# Fitting a helical minibinder to a bacterial lyase

This site asks a binder to cover exposed leucine, isoleucine and methionine side chains while also accommodating the charged and polar groups beside them. Burying the first kind is generally favorable, whereas burying the second costs energy unless new partners replace the lost water. The target is a bacterial protein from the group of lactoylglutathione lyase and related lyases, possibly a single domain, and the site spans several strands and a short helix.

Target sequence: MKIALTSVPVNNPSEAHTFYTETLGFVSKMYMPEAQLAIVVSPEEPDGTGLLLEPNGNPLSKTYQEGVFKAGLPIIVFGVTDVRQEYERLRAAGVRFTQEPTTAEWGTTAVFDDTCGNLIQIHQA

Starting binder, 65 residues: SLVDYNSEYMRIFVYLYMRQNFVDEETIRRLFEEFLEEHGDEFDEDTDEQEILKEFSKFLKKALQ

Predicted starting complex, target first:
């Protein structure tokens, strides 16, 4: 069994697709903006898990997204090779971080605002 | 030609549509068959699956209004 598809709620799938591909560096797997359909994959694993940038028009989705964001909790964790390097790159691209790179026993983490209604954690072991 | 309800793109589209509109899959499958009966001759083996899905999305919007 493997994870074929997972999702994060987003305020606008077209704007999220731009941010996730152009700023974060994900690769577009499927993009039909007229159907609000946007899926990206890691360039490190082009045949791996798809990340669906899912419209949050469903009231359950919107309530969950807003609640998690207001709690200051990341909605998803992305693995990276070097958190400090990614931090410098993304900050230079104008990304707002709510947590600067912090190292603890379980690794190095940082948290940023994806501008799509979510906080995202990046993690290096 | 990718006028196939079980294609990867179609399955993901149906999954998303069900979640956004609270519509069961049996209803969407029936409407896909109706869509092909009414519009299937407008497509051929060279038609991009994304174009077919765009037209199906329009059909669903009208049918479920």

Every structure and binding effect here is computed rather than measured.

In the starting model, the binder's first helix lays Tyr9, Ile12, Phe13, Tyr15 and Leu16 across the nonpolar surface, while Glu8 and Arg19 form salt bridges with target Lys29 and Glu54. The third helix meets target Met32 and Glu34. Each step makes substitutions in the current lead, meaning the best binder so far.

## Step 1: glutamate 8 to lysine, phenylalanine 13 to glutamine, phenylalanine 22 to tryptophan

This trio is predicted to bind more loosely than the starting design. The original residues meet target Lys29, Ala35 and Asn58, respectively, but the variant cannot be placed reliably. Putting a positive charge opposite Lys29 is a plausible liability, although the three effects cannot be separated. The starting design stays.

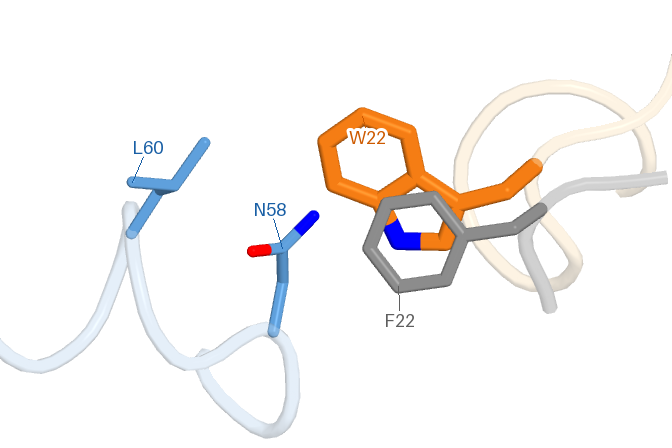
Phenylalanine 22 to tryptophan, with the old side chain gray, the new one orange, and target Asn58 and Leu60 blue. In every panel, a dashed line is a polar contact in that particular model; only those that persist from model to model count as bonds in the text.

## Step 2: lysine 61 to leucine

With this substitution, predicted affinity holds steady. Binder Lys61, on the third helix, has no consistent target partner at this stage, so there may be little to lose. The variant's placement is uncertain, and the leucine is not kept.

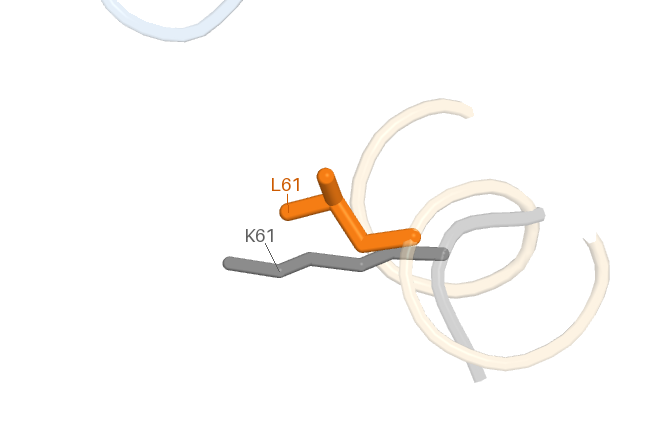
Lysine 61 to leucine, with no target residue close enough to draw.

## Step 3: asparagine 21 to tyrosine

The outcome is a large predicted gain in binding. Neither side chain holds a steady contact with the target, so direct contacts do not explain it. Elsewhere, binder Ile12 reaches target Leu37, Tyr17 hydrogen-bonds to the backbone of target Ala35, and Ser57 settles against that alanine, while Leu16 leaves target Glu54.

Tyrosine generally suits a helix better than asparagine does, and it may help the first helix seat differently. This variant becomes the current lead.

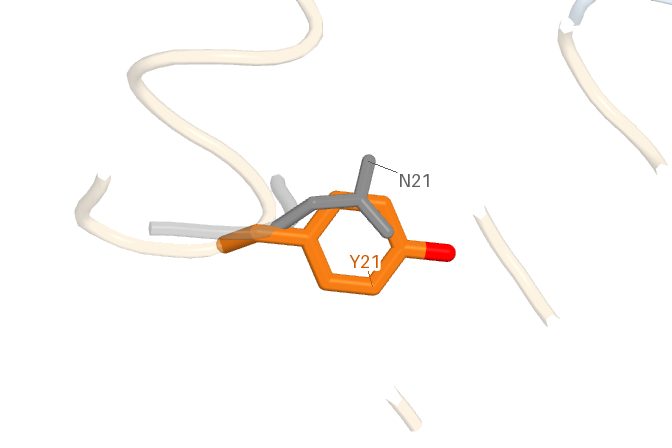
Asparagine 21 to tyrosine, with no target residue within drawing range.

## Step 4: phenylalanine 13 to tyrosine, tyrosine 15 to threonine, tyrosine 17 to isoleucine, phenylalanine 22 to valine

Much looser binding is expected from this set. Binder position 15 loses target Leu5 and Leu52, position 17 loses its hydrogen bond, and positions 13 and 22 only graze the surface. The unchanged Glu8 and Ile12 also lose contact with target Met30.

Three aromatic rings give way to short, beta-branched side chains, which plausibly costs both reach and helix stability. None of the four is retained.

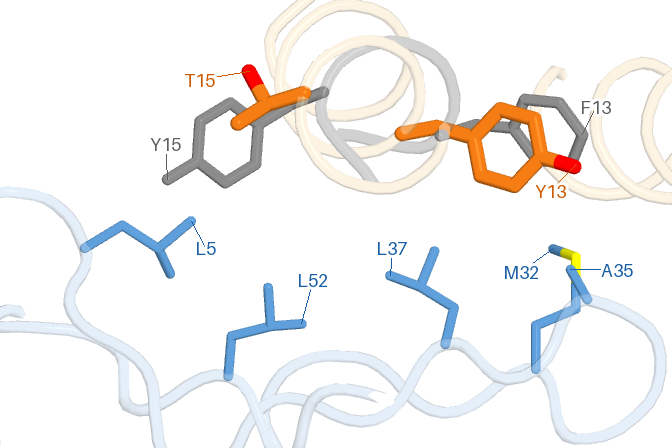
Phenylalanine 13 to tyrosine and tyrosine 15 to threonine, with target Leu5, Met32, Ala35, Leu37 and Leu52.

## Step 5: glutamine 20 to arginine, lysine 54 to arginine, serine 57 to threonine

When the binder is modified this way, its computed affinity falls. Gln20 rests on target Pro55 and hydrogen-bonds to its backbone, whereas Arg20 bonds to target Gln36 instead. Binder Arg54 still meets target Glu34, but Thr57 only brushes target Ala35. The new bond may be a poor trade for the old contacts, and the lead stands.

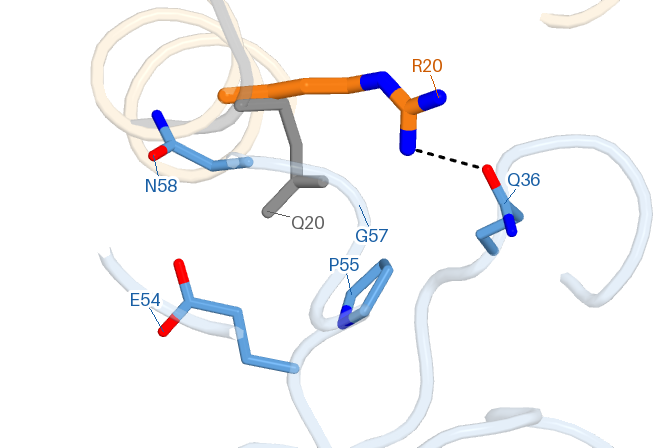
Glutamine 20 to arginine, near target Gln36, Glu54 and Pro55.

## Step 6: glutamine 20 to asparagine

The result of this shortening is a predicted loss of binding. Asparagine keeps the amide but has one less methylene, apparently leaving it short of the target's Pro55 backbone in this setting. It only skims target Gln36, Pro55 and Asn58, and binder Leu53 loses target Met32. The lead keeps glutamine.

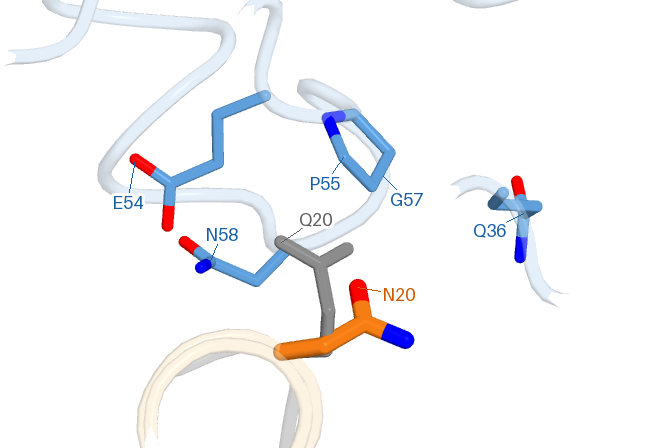
Glutamine 20 to asparagine, near target Gln36, Pro55 and Asn58.

## Step 7: leucine 16 to isoleucine, arginine 19 to histidine, phenylalanine 22 to serine

This combination is predicted to be a weaker binder than the current lead. Ile16 adds target Leu52, but His19 offers target Glu54 a hydrogen bond in place of a salt bridge. Ser22 trades packing against target Asn58 and Leu60 for a hydrogen bond to Asn58, and binder Tyr15 loses target Leu5. The missing charge pair is one possible cause, and the set is dropped.

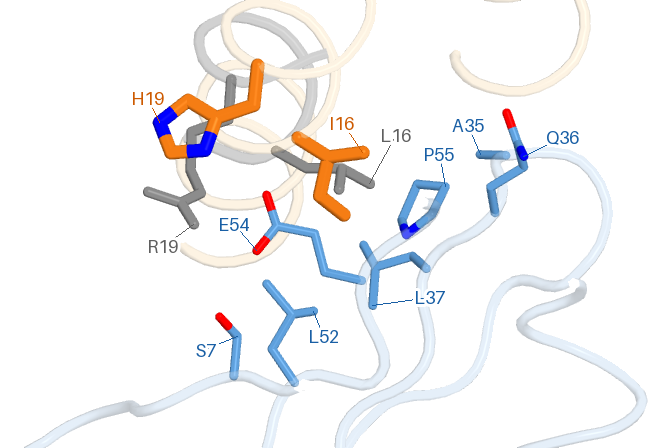
Leucine 16 to isoleucine and arginine 19 to histidine, with target Leu37, Leu52, Glu54 and Pro55.

## Step 8: arginine 19 to lysine

With this single exchange, modelled affinity falls. Lysine preserves the packing and salt bridge with target Glu54 and the backbone hydrogen bond to target Asn58, so the contacts offer no explanation. Arginine's flat guanidinium may pair with the carboxylate in a better geometry than a single ammonium can. Arg19 stays.

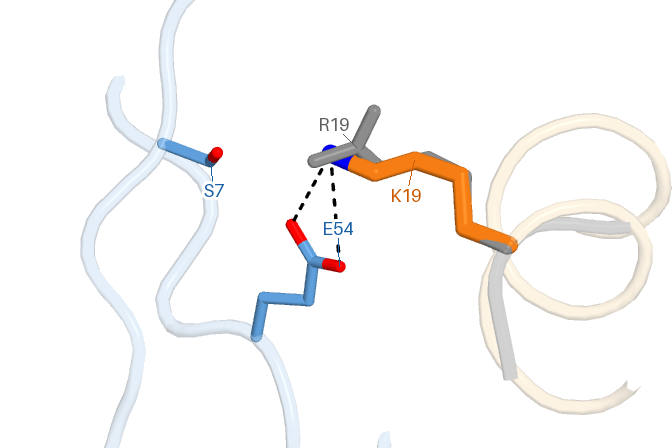
Arginine 19 to lysine, beside target Ser7 and Glu54.

## Step 9: leucine 16 to arginine, arginine 19 to methionine, lysine 54 to glutamate

The outcome is a large predicted loss of binding, and no dependable bound arrangement emerges. Chemistry suggests three problems: Arg16 brings charge to where leucine covers target Leu37 and Pro55, Met19 cannot form a salt bridge with target Glu54, and the new glutamate may repel target Glu34. All three are discarded.

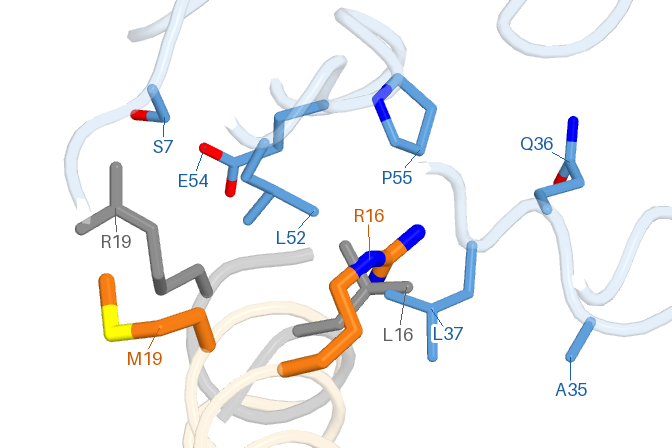
Leucine 16 to arginine and arginine 19 to methionine, with target Leu37, Leu52, Glu54 and Pro55.

## Step 10: isoleucine 12 to glutamate, arginine 19 to histidine, leucine 53 to isoleucine, serine 57 to valine

Binding is expected to be far looser here, and the variant's contacts cannot be assigned. In the lead, Ile12 sits among target Met30, Leu37 and Ile39, a costly place to bury a carboxylate. The set also removes Arg19 and alters the binder residues facing target Met32 and Ala35, so blame may be shared. The lead is unchanged.

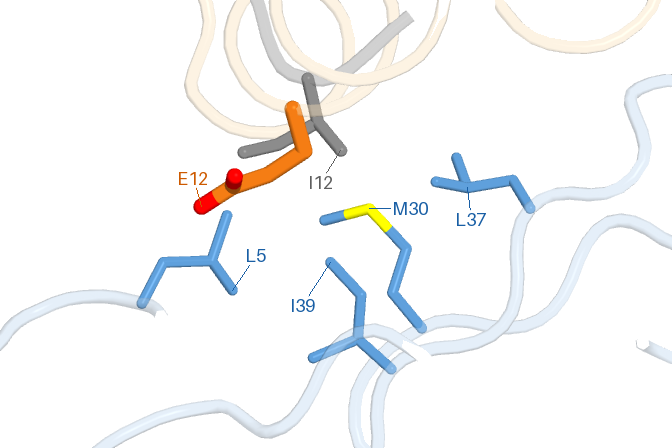
Isoleucine 12 to glutamate, with target Leu5, Met30, Leu37 and Ile39.

## Step 11: glutamate 37 to aspartate

After this substitution, computed affinity stays about level. Binder position 37 lies on the second helix, and neither acid engages the target. A charge-preserving change outside the interface would be expected to matter little, and it is not adopted.

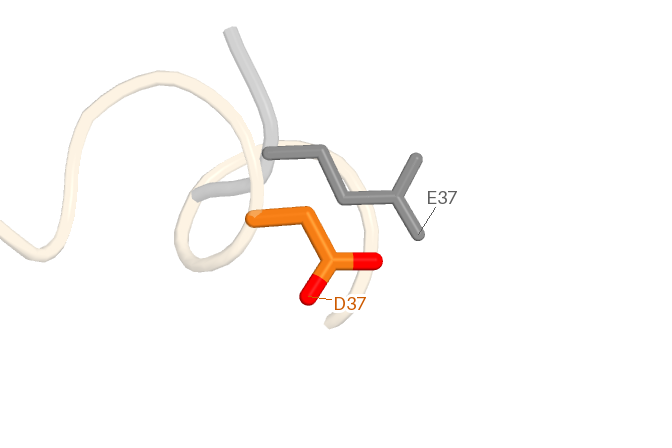
Glutamate 37 to aspartate, with no target residue near enough to show.

## Step 12: glutamate 8 to valine, tyrosine 9 to threonine, arginine 19 to leucine

The predicted result is a large loss of binding. In the lead, Glu8 and Tyr9 lie against target Met30, Tyr9 also covers target Met32, and Arg19 pairs with target Glu54. The variant has no trustworthy docking position, but reduced methionine coverage and a missing salt bridge could both contribute. It is set aside.

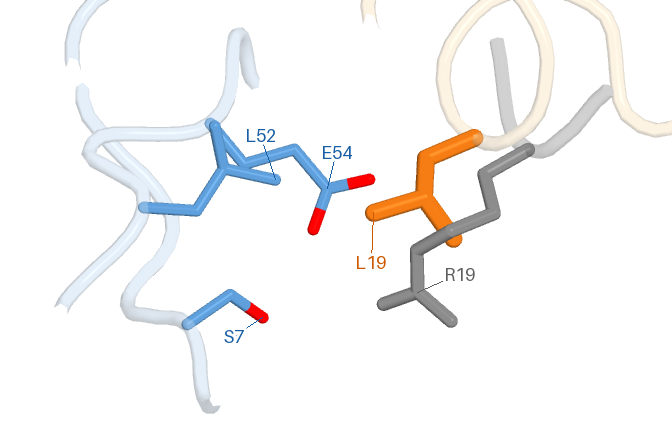
Arginine 19 to leucine, with the variant laid onto the earlier design's pose beside target Ser7, Leu52 and Glu54.

## Step 13: tyrosine 5 to arginine, leucine 16 to phenylalanine, glutamine 20 to asparagine

This trio is predicted to bind more tightly than the current lead. Phe16 keeps target Leu37 and Pro55 and adds Ala35, Gln36 and Leu52. Asn20 hydrogen-bonds to target Glu54, while position 5 has no steady partner before or after. Binder Tyr21 and Gln50 gain hydrogen bonds to the target backbone at Ala35 and Lys29, although Glu8, Ile12 and Tyr15 give up some packing.

Asn20 alone is unfavorable in step 6, so either its companions outweigh it or the larger ring creates a setting that suits it. All three substitutions carry forward.

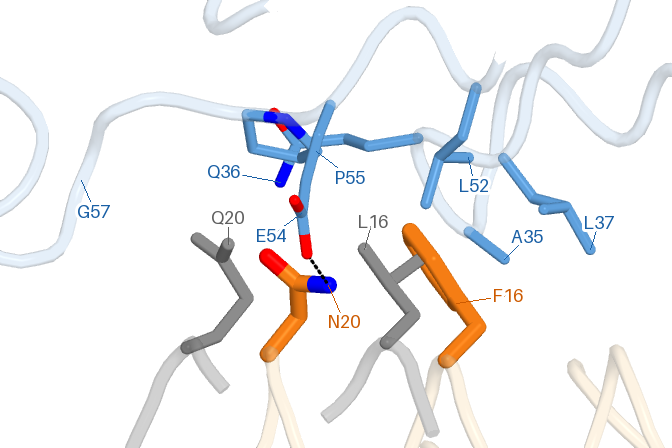
Leucine 16 to phenylalanine and glutamine 20 to asparagine, with target Ala35, Gln36, Leu37, Leu52, Glu54 and Pro55.

## Step 14: methionine 18 to glutamate, phenylalanine 22 to glycine, leucine 36 to isoleucine, histidine 39 to tyrosine

Through these substitutions, predicted affinity rises. None of the four positions contacts the target consistently in either design. However, binder Lys58 now lies against target Glu34, and Lys61 forms a salt bridge with it. The effect looks indirect, perhaps an adjustment of the loop and helix packing that repositions the third helix. The whole set enters the lead.

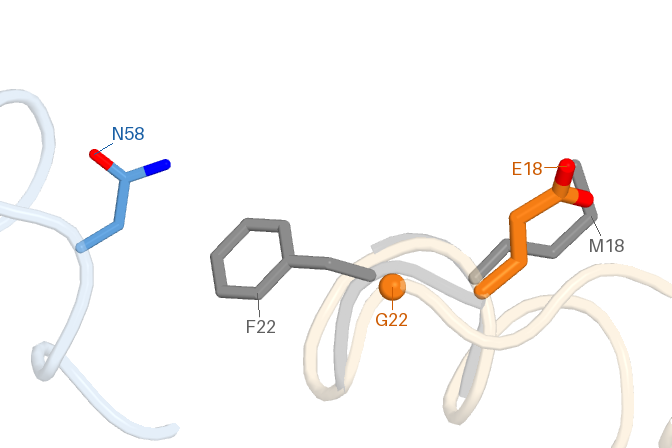
Phenylalanine 22 to glycine and methionine 18 to glutamate, with target Asn58.

## Step 15: glutamate 8 to arginine, asparagine 20 to aspartate, tyrosine 21 to glutamate, serine 57 to valine

The outcome is a steep computed loss of binding, with the complex too uncertain to read. Judging from the lead, Arg8 would face target Lys29 and Asp20 would face target Glu54, turning two favorable pairings into like-charge encounters. The tyrosine that bonds to target Ala35 also disappears. Nothing is kept.

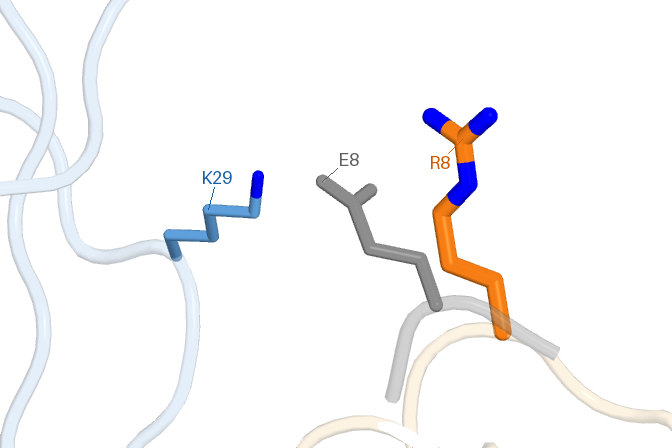
Glutamate 8 to arginine, with the variant laid onto the earlier design's pose beside target Lys29.

## Step 16: tyrosine 9 to tryptophan, isoleucine 12 to leucine, serine 57 to methionine, lysine 58 to asparagine

This variant is expected to bind far more weakly. Trp9 keeps target Met30 but loses Lys29, and Leu12 trades target Met30 for Leu5. Met57 gains fuller contact with target Met32, Glu34 and Ala35, yet binder positions 58 and 61 both let go of Glu34. Extra bulk may disturb the fit of neighboring residues, and the lead stays.

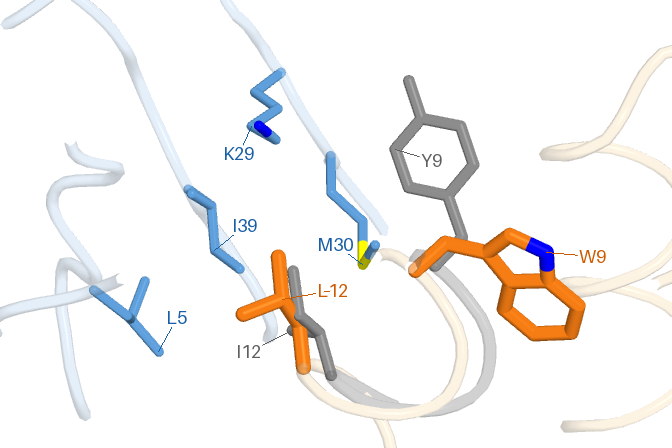
Isoleucine 12 to leucine and tyrosine 9 to tryptophan, with target Leu5, Lys29, Met30 and Ile39.

## Step 17: glutamate 8 to lysine, phenylalanine 13 to tyrosine, phenylalanine 16 to glycine

With these changes, modelled affinity falls sharply, and no convincing placement is found. Glycine removes the ring spanning target Leu37, Leu52 and their neighbors, and it tends to destabilize helices. Lys8 reverses the charge facing target Lys29, while Tyr13 adds a hydroxyl near target Met32. Any of these could contribute, and none is retained.

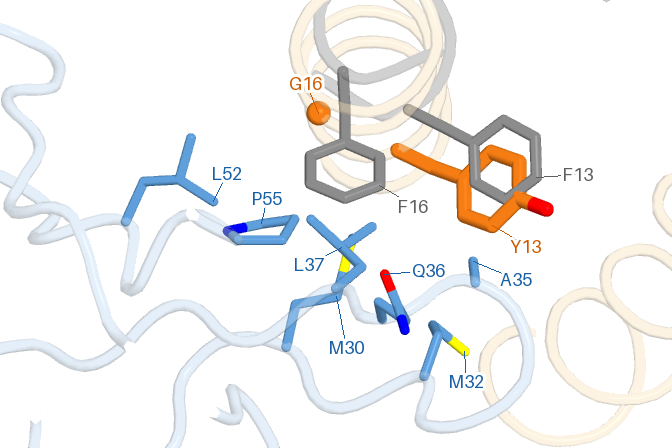
Phenylalanine 16 to glycine and phenylalanine 13 to tyrosine, with target Met32, Ala35, Leu37, Leu52 and Pro55.

## The final design and what this target wants

The best design comes from step 14 and includes the substitutions of steps 3 and 13. It is predicted to bind far better than the start, with a confidently modelled interface.

Final binder: SLVDRNSEYMRIFVYFYERNYGVDEETIRRLFEEFIEEYGDEFDEDTDEQEILKEFSKFLKKALQ

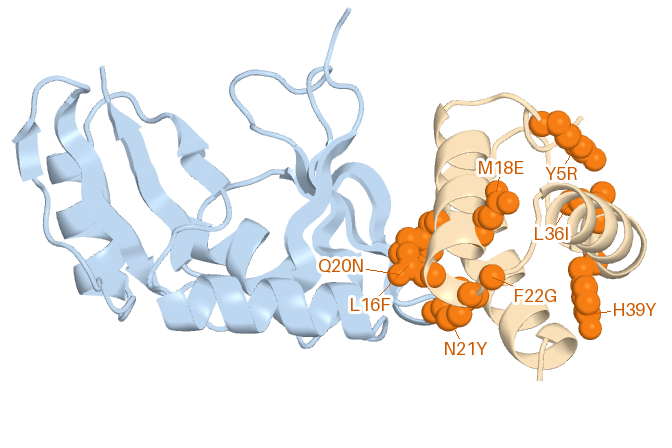
The final complex, with the target pale blue, the binder pale orange and side chains that differ from the start as orange spheres.

The predictions favor a first helix with a broad nonpolar face: Tyr9 and Ile12 on target Met30, Phe13 on Met32, Tyr15 on Leu5, and Phe16 across Leu37, Leu52 and Pro55. Around it they favor complementary polar groups, with an acid at binder position 8 for target Lys29 and arginine, in preference to lysine, at 19 for target Glu54. Position 20 suits a neutral amide, whose best length may depend on its neighbors.

Tyrosine at binder position 21 is the one individually isolated gain, and it ends up bonded to the backbone of target Ala35. On the third helix, the favored design sets Leu53 and Lys54 against target Met32, and Lys58 and Lys61 beside target Glu34.

The predictions disfavor combinations that put charge at binder positions 12 or 16, shrink the interface aromatics of the first helix, or confront target Lys29, Glu34 or Glu54 with a like charge.